The target is a Barstar family protein from Sphingomonadaceae.

Target sequence: MRTIELDASNWRSFPDFYEALLAGLGAPDWHGRNLDALIDSMVYGGINTIERPFRIQVIGVATAGKDAVDELRNAIVALVEEGAECVISGDCASIEIGPAGKAD

Starting minibinder sequence: MKRYLVELEDPDGKIKFSKYLELSEKRVKRMSKAFNSHVEGKIISVKEINNILIVRNEKGYILRFKLQ

Folding the sequences together gives this model.
Amino acid sequence: MRTIELDASNWRSFPDFYEALLAGLGAPDWHGRNLDALIDSMVYGGINTIERPFRIQVIGVATAGKDAVDELRNAIVALVEEGAECVISGDCASIEIGPAGKAD
Amino acid sequence: MKRYLVELEDPDGKIKFSKYLELSEKRVKRMSKAFNSHVEGKIISVKEINNILIVRNEKGYILRFKLQ
């Protein structure tokens, strides 16, 4: 399983979250910076270099700006609703999206 | 599942995405809707011509699903 590590310690606002996450996923420059776009690319696939299964490991969350952390939390809620396994605890967060299932 | 060449063209005619994908009809519909989440503008037409599904928005972006 591919693991992408992101360092959130100098994120100030929600654009910083999208810049880091999309760079880690190898997203195209036209990728939307919103939760619906993340679900499209991370869950349904097809457009990012990184395809499921993968894990996003975020460190340095405790020192990140509130606006950026709020968007990380919003993404986690949305992705969990789509079947991702996510944890946010202390200074760390993880988002795990397992193999694509044909029955899904 | 069918094989499509999926293309995204910007308002200047530049191809921003071109990839062969295996997609169900449900996934094609979902990708067409997700188009609004990725690029600025509202969808103004959805047409199928010669086994190509063509989705256009008001800003001049074109998403095509070319059945192989």
């Amino acid at each position: 399983m591919r693991t992408i590590e992101l360092d959130a310690s100098n994120w100030r606002s929600f654009p910083d979250f999208y810049e880091a996450l999309l760079a880690g996923l190898g997203a195209p420059d036209w990728h939307g910076r919103n939760l619906d776009a993340l679900i499209d690319s991370m869950v349904y696939g097809g457009i990012n270099t990184i395809e499921r299964p993968f894990r996003i490991q975020v460190i340095g969350v405790a020192t990140a700006g509130k606006d950026a952390v709020d968007e990380l939390r919003n993404a986690i809620v949305a992705l969990v609703e789509e079947g991702a396994e996510c944890v946010i605890s202390g200074d760390c967060a993880s988002i795990e999206i397992g193999p694509a299932g044909k029955a899904d | 599942m069918k094989r499509y060449l999926v293309e995204l063209e910007d308002p200047d005619g530049k191809i921003k995405f071109s990839k062969y994908l295996e997609l169900s009809e449900k996934r094609v519909k979902r990708m067409s809707k997700a188009f609004n989440s990725h690029v600025e503008g509202k969808i103004i037409s959805v047409k199928e011509i010669n086994n190509i599904l063509i989705v256009r928005n008001e800003k001049g972006y074109i998403l095509r699903f070319k059945l192989q």

All structures and binding effects here are model predictions, and experiments might show something different.

The binder is altered by A34L, and its predicted grip on the target is greatly loosened. In the starting design, A34 sits in the binder's first helix and rests against the target's D40. With leucine there, the model cannot place the binder reliably. The larger side chain may not fit among its present neighbours, though there are no trustworthy new contacts to confirm this. The starting design remains the parent sequence.

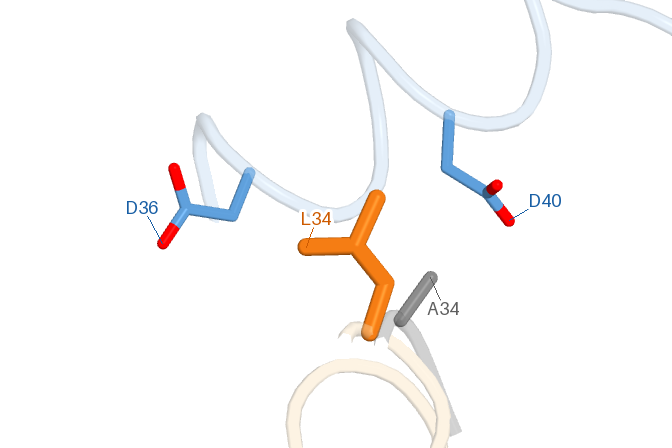
A34L beside the target's D36 and D40, with the old side chain in gray, the new one in orange and target residues in blue. Throughout, dashed lines are the polar contacts of just the one model drawn; the text counts only contacts that most of the models share.

A mutant combining A34L, H38Y and E40P is compared with the parent sequence, and its predicted binding is much worse. The binder's H38, also in the first helix, touches the target's W30, H31 and A37 and hydrogen bonds to D40 and the backbone of G32. The binder's E40 lies in a loop with no lasting target contact, where proline would restrict the backbone. No dependable complex emerges, and since A34L is already harmful alone, the effects of the other changes are unclear.

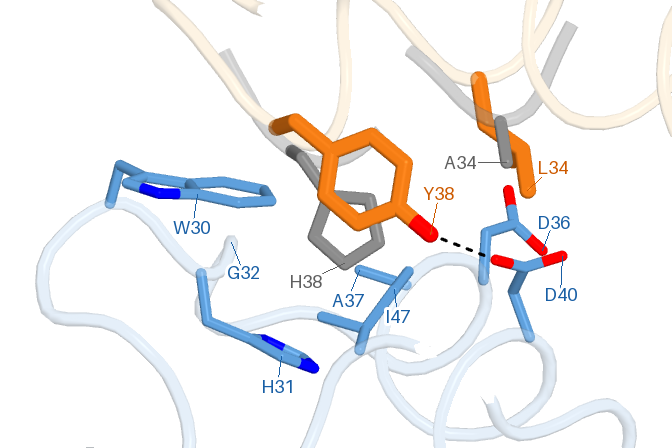
H38Y and A34L, shown with target residues including W30, H31, G32, A37 and D40.

The L8V, A34L, H38Y mutant, set against the parent sequence, is predicted to be a stronger binder. V8, in the first strand, keeps leucine's contact with the target's W30, while L34 reaches the target's D36 as well as D40. Y38 retains histidine's contacts, lies against the target's D40, S41 and I47, and adds a hydrogen bond to the S41 backbone. The longer ring and its hydroxyl seem well suited to this partly greasy, partly polar site.

Nearby, the binder's R30 trades a hydrogen bond to the target's Y44 for a salt bridge with D40. The binder's V39 meets the target's W30, and its S37 loses touch with the target's D36 and A37. No single change can take the credit, but the effect of A34L evidently depends on its surroundings. All three are carried forward as the new parent sequence.

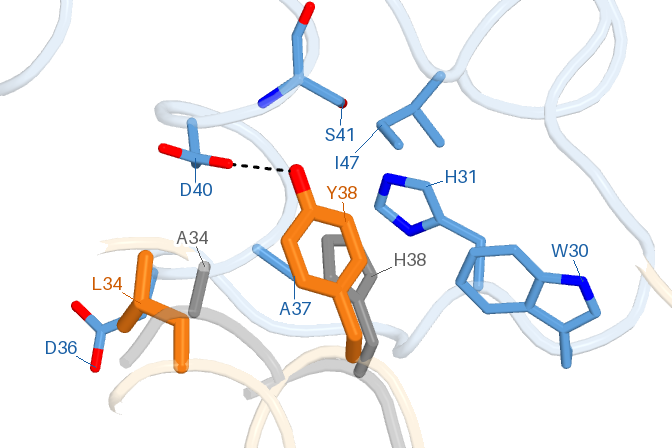
H38Y and A34L among the target's W30, H31, D36, A37, D40, S41 and I47.

The changes F17Q, K19D and M31K are made together, and the modelled grip becomes far weaker. In the binder's second strand, F17 lies against the target's P28, W30 and I47, and K19 hydrogen bonds to the backbone of G46. The binder's M31, in the first helix, only grazes the target's D40 and I47. The mutant has no reliable placement. Losing an aromatic ring from a hydrophobic patch and adding negative charge near an acidic surface are both plausible causes.

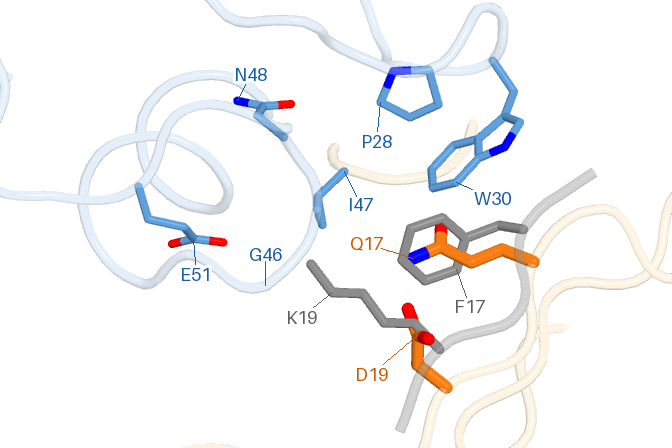
F17Q and K19D, shown with the target's P28, W30, G46, I47, N48 and E51.

The Y61W mutant is weighed against the parent sequence, and its computed binding is much better. Y61, in the binder's fifth strand, has no consistent contact with the target, whereas tryptophan reaches the target's W30. The larger ring probably helps enclose that side chain, which the binder's V8, F17 and Y38 already touch. Because this change is made alone, the gain can be assigned to it, and W61 joins the parent sequence.

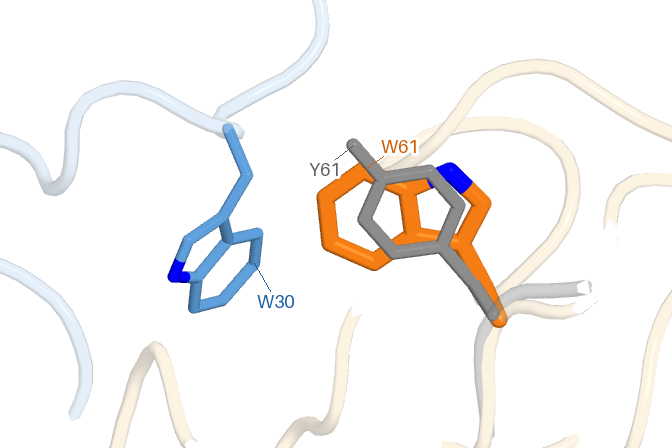
Y61W next to the target's W30.

The F17L, K19G, R27I mutant is predicted to be a far weaker binder than the parent sequence. The binder's F17 contacts the target's W30 and I47, and K19 now has a salt bridge to E51 alongside its bond to the G46 backbone. R27, in the binder's first helix, pairs with the target's D40, leans on Y44 and hydrogen bonds to the backbones of Y44 and G45. Neither glycine nor isoleucine can supply such side-chain bonds, which may be why the model finds no convincing complex.

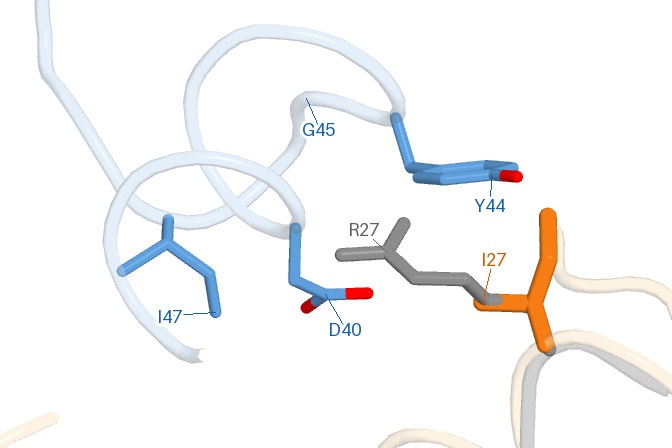
R27I laid onto the parent's pose, with the target's D40, Y44, G45 and I47.

The binder is altered by I49E, and its predicted grip stays about as it was. This position in the third strand makes no steady contact with the target as either isoleucine or glutamate. Even a switch from hydrophobic to charged seems to matter little away from the interface. The parent sequence keeps I49.

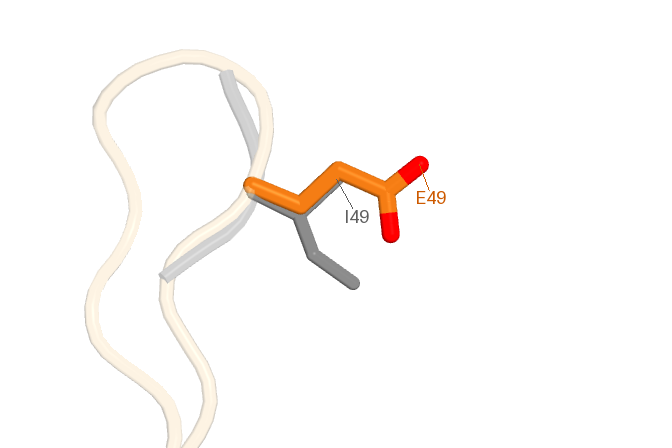
I49E, with no target residue close enough to be drawn.

A mutant carrying M1D, F17L and V39Y is assessed next, and its predicted binding is far poorer than that of the parent sequence. The binder's M1 has no regular target contact, but F17 and the loop residue V39 both touch the target's W30. Shrinking one and enlarging the other could spoil the fit around that ring. The resulting arrangement is too uncertain to show which change matters most.

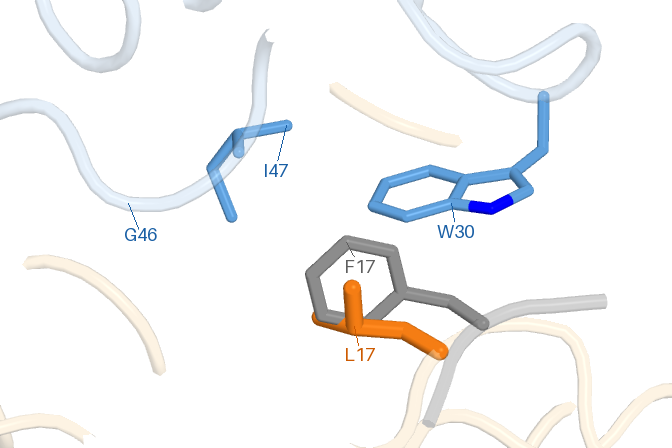
F17L near the target's W30, G46 and I47.

The V8T, L21V, Y38F mutant, set against the parent sequence, is expected to bind much more weakly. Threonine puts a polar group where the binder's V8 meets the target's W30. Valine shortens L21, which rests on the target's G46 from the second strand. Phenylalanine removes the hydroxyl of Y38, a residue that hydrogen bonds to the target's D40 and S41. Each change looks modest, yet together they leave no credible bound structure.

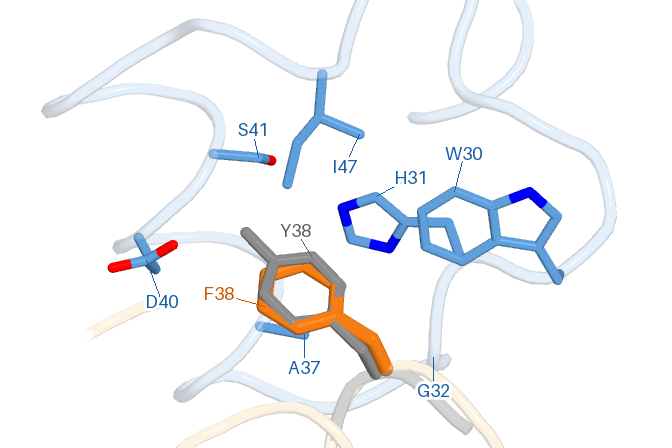
Y38F, shown with the target's W30, H31, G32, A37, D40, S41 and I47.

The binder receives L21S and R27I, and its computed hold on the target is greatly loosened. Serine offers little of the nonpolar surface that L21 sets against the target's G46. Isoleucine cannot reproduce the salt bridge from R27 to the target's D40 or its bonds to the Y44 and G45 backbones. The model cannot settle on a complex, perhaps because both changes weaken the hold on the same stretch of the target.

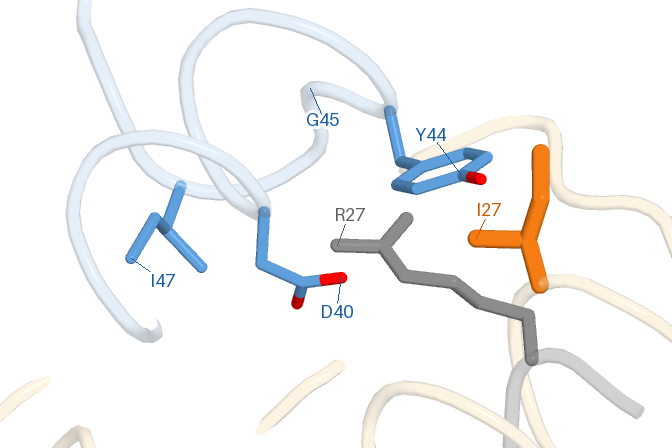
R27I beside the target's D40, Y44, G45 and I47.

The M31L, N57T mutant is compared with the parent sequence, and its predicted binding is better. Where the binder's M31 only brushes the target's D40 and I47, leucine sits firmly against I47. Position 57, in the fourth strand, has no steady target contact before or after. The binder's F17 also picks up the target's P28, while R27 loses its bond to the Y44 backbone. A snugger hydrophobic fit at I47 is a likely explanation, although the two changes are not tested separately. Both enter the parent sequence.

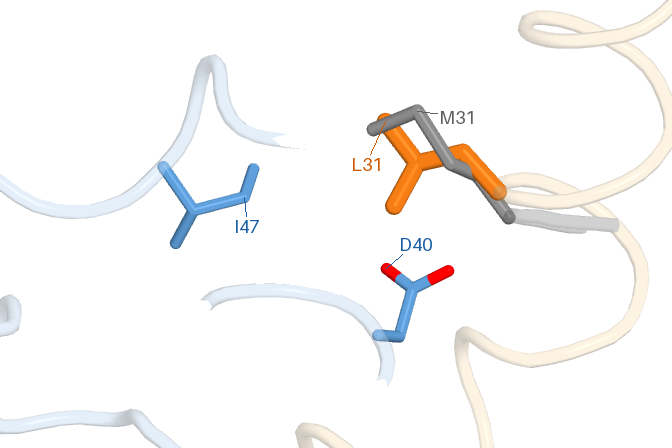
M31L near the target's D40 and I47.

The S37A, K59E mutant is predicted to bind about as well as the parent sequence. At binder position 37, in the first helix, alanine keeps the backbone hydrogen bond to the target's N34 and adds a contact with the target's A37. Loop position 59 stays clear of the target. The binder's E40 gains contacts with the target's G32 and the R33 backbone, but F17 loses the target's P28 and V39 loses W30. These shifts may cancel out, and neither change is kept.

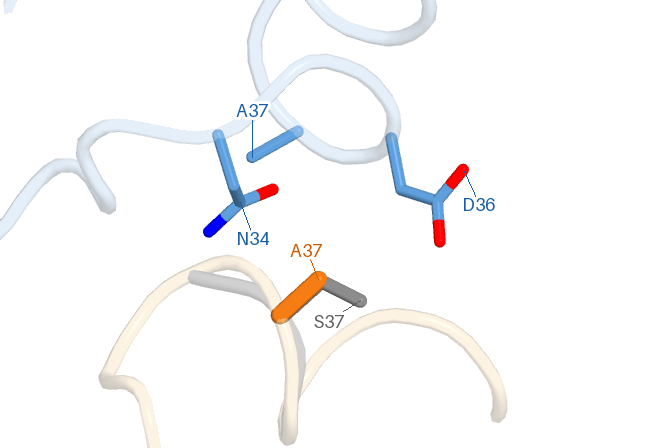
The binder's S37A, shown with the target's N34, D36 and A37.

The binder is altered by F17Y, L21F and R27M, and its predicted grip is sharply reduced. Tyrosine adds a hydroxyl where F17 meets the target's P28, W30 and I47, and phenylalanine adds bulk where L21 meets G46. Methionine is long, like R27, but lacks the charge to pair with the target's D40. Any of these could contribute, and the model offers no reliable structure to distinguish them.

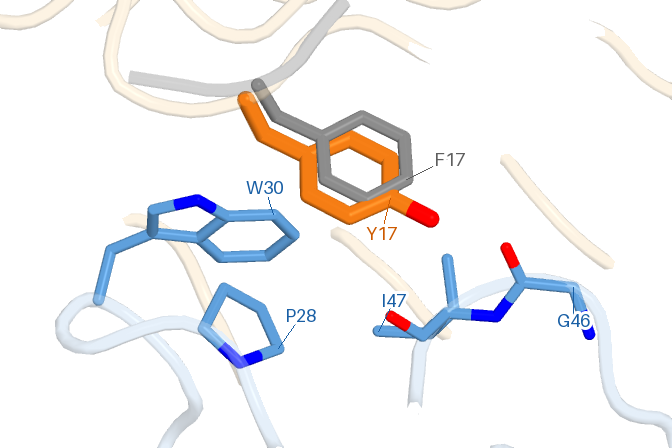
F17Y laid onto the parent's pose, with the target's P28, W30, G46 and I47.

The R27K mutant is measured against the parent sequence in the model, and its predicted binding is worse. Arginine forms a salt bridge with the target's D40, lies along Y44 and hydrogen bonds to the G45 backbone. Lysine keeps none of these and touches the target's D104 instead. Positive charge alone is apparently not enough. Arginine's flat guanidinium group can bond in several directions at once, an ability that isoleucine and methionine also lack. R27 stays.

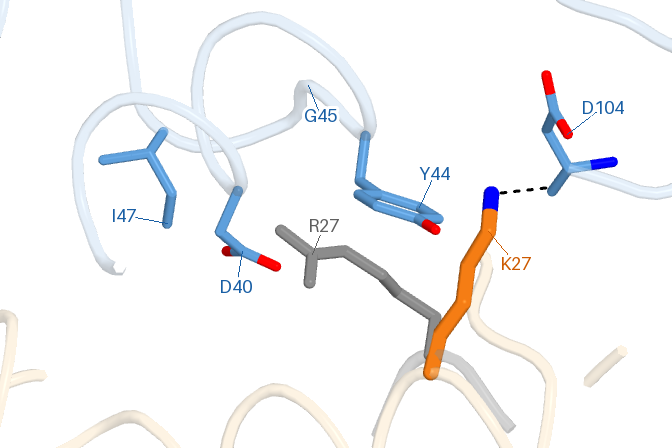
R27K, shown with the target's D40, Y44, G45, I47 and D104.

The S18T, S37A, E58D mutant, set against the parent sequence, is a roughly equivalent binder in the prediction. Binder positions 18, in the second strand, and 58, in a loop, make no lasting target contact with either residue. Alanine at 37 again touches the target's A37 and preserves the bond to N34. That bond uses the binder's backbone, which may explain why the serine hydroxyl seems dispensable. The parent sequence is unchanged.

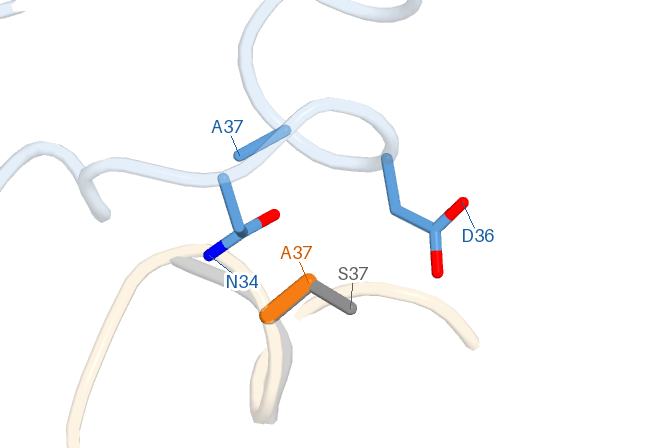
The binder's S37A beside the target's N34, D36 and A37.

The changes L31K and L34D are introduced, and the modelled grip is greatly loosened. The binder's L31 rests on the target's I47, and L34 on D40. Lysine would bring a charge to a hydrophobic contact, while aspartate would face another acid and probably be repelled. No trustworthy complex is obtained, as with the earlier mutant carrying lysine at 31, though neither isolates that change.

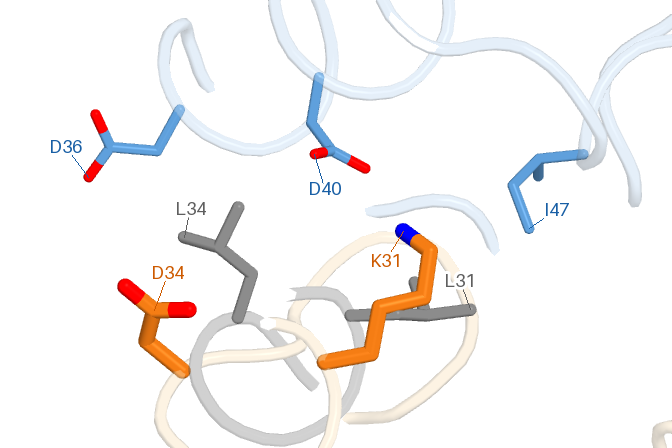
L31K and L34D laid onto the parent's pose, with the target's D36, D40 and I47.

A mutant with V8A, K19R and R27V is compared with the parent sequence, and its predicted binding is far worse. Alanine offers less surface to the target's W30 than V8 does. Arginine keeps the charge of K19 but may reach the target's G46 and E51 differently. Valine cannot make the polar bonds of R27 to the target's D40 and G45. The binder's placement becomes uncertain, in keeping with the cost of replacing R27 alone, though the other changes may contribute.

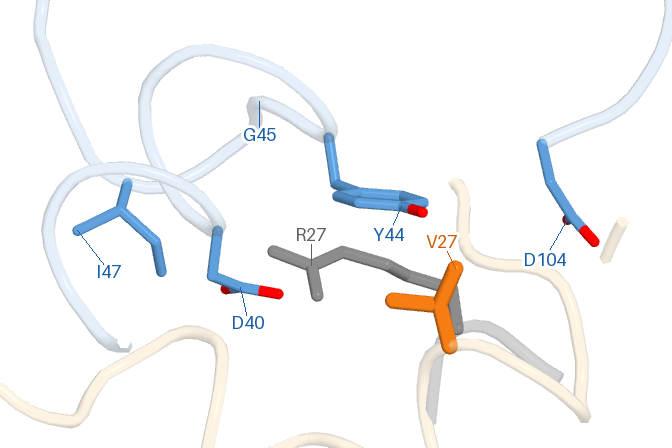
R27V laid onto the parent's pose, with the target's D40, Y44, G45, I47 and D104.

The best design overall carries L8V, M31L, A34L, H38Y, N57T and Y61W. It is predicted to bind far better than the starting design, and its interface is modelled with confidence.

Final sequence: MKRYLVEVEDPDGKIKFSKYLELSEKRVKRLSKLFNSYVEGKIISVKEINNILIVRTEKGWILRFKLQ

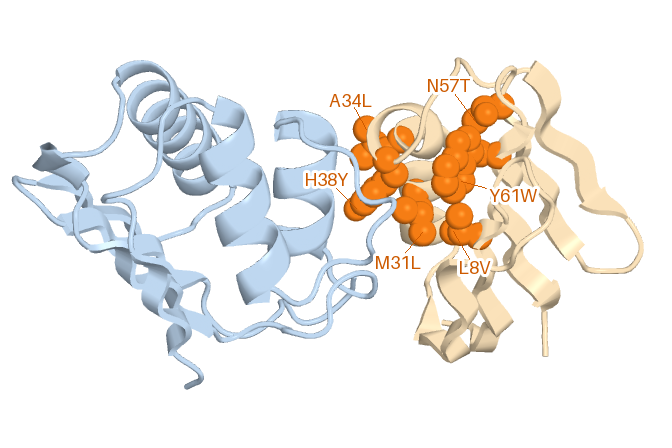
The whole final complex, with the target in pale blue, the binder in pale orange and side chains that differ from the start as orange spheres.

For this target, the predictions favor a close hydrophobic fit around its W30 and I47. The binder's V8, F17, Y38, V39 and W61 gather around W30, with tryptophan at 61 the clearest single gain, while F17, L31 and Y38 cover I47. Tyrosine at 38 combines this aromatic contact with hydrogen bonds to the target's G32, D40 and S41. Leucine at 21 lies against the target's G46, and leucine at 34 is favored only in company, as it first is with V8 and Y38.

The predictions also favor positive side chains facing the target's acids: the binder's K16 at D29, K19 at E51, and R27 and R30 at D40. Position 27 prefers arginine even over lysine. Changes to avoid include replacing R27, putting charges at 31 and 34, and disturbing F17, K19 or L21, although all but the first of these warnings rest on combined changes. Binder positions 18, 49, 58 and 59 appear tolerant of the substitutions tried, as does 37 of alanine, with little predicted binding to gain from them.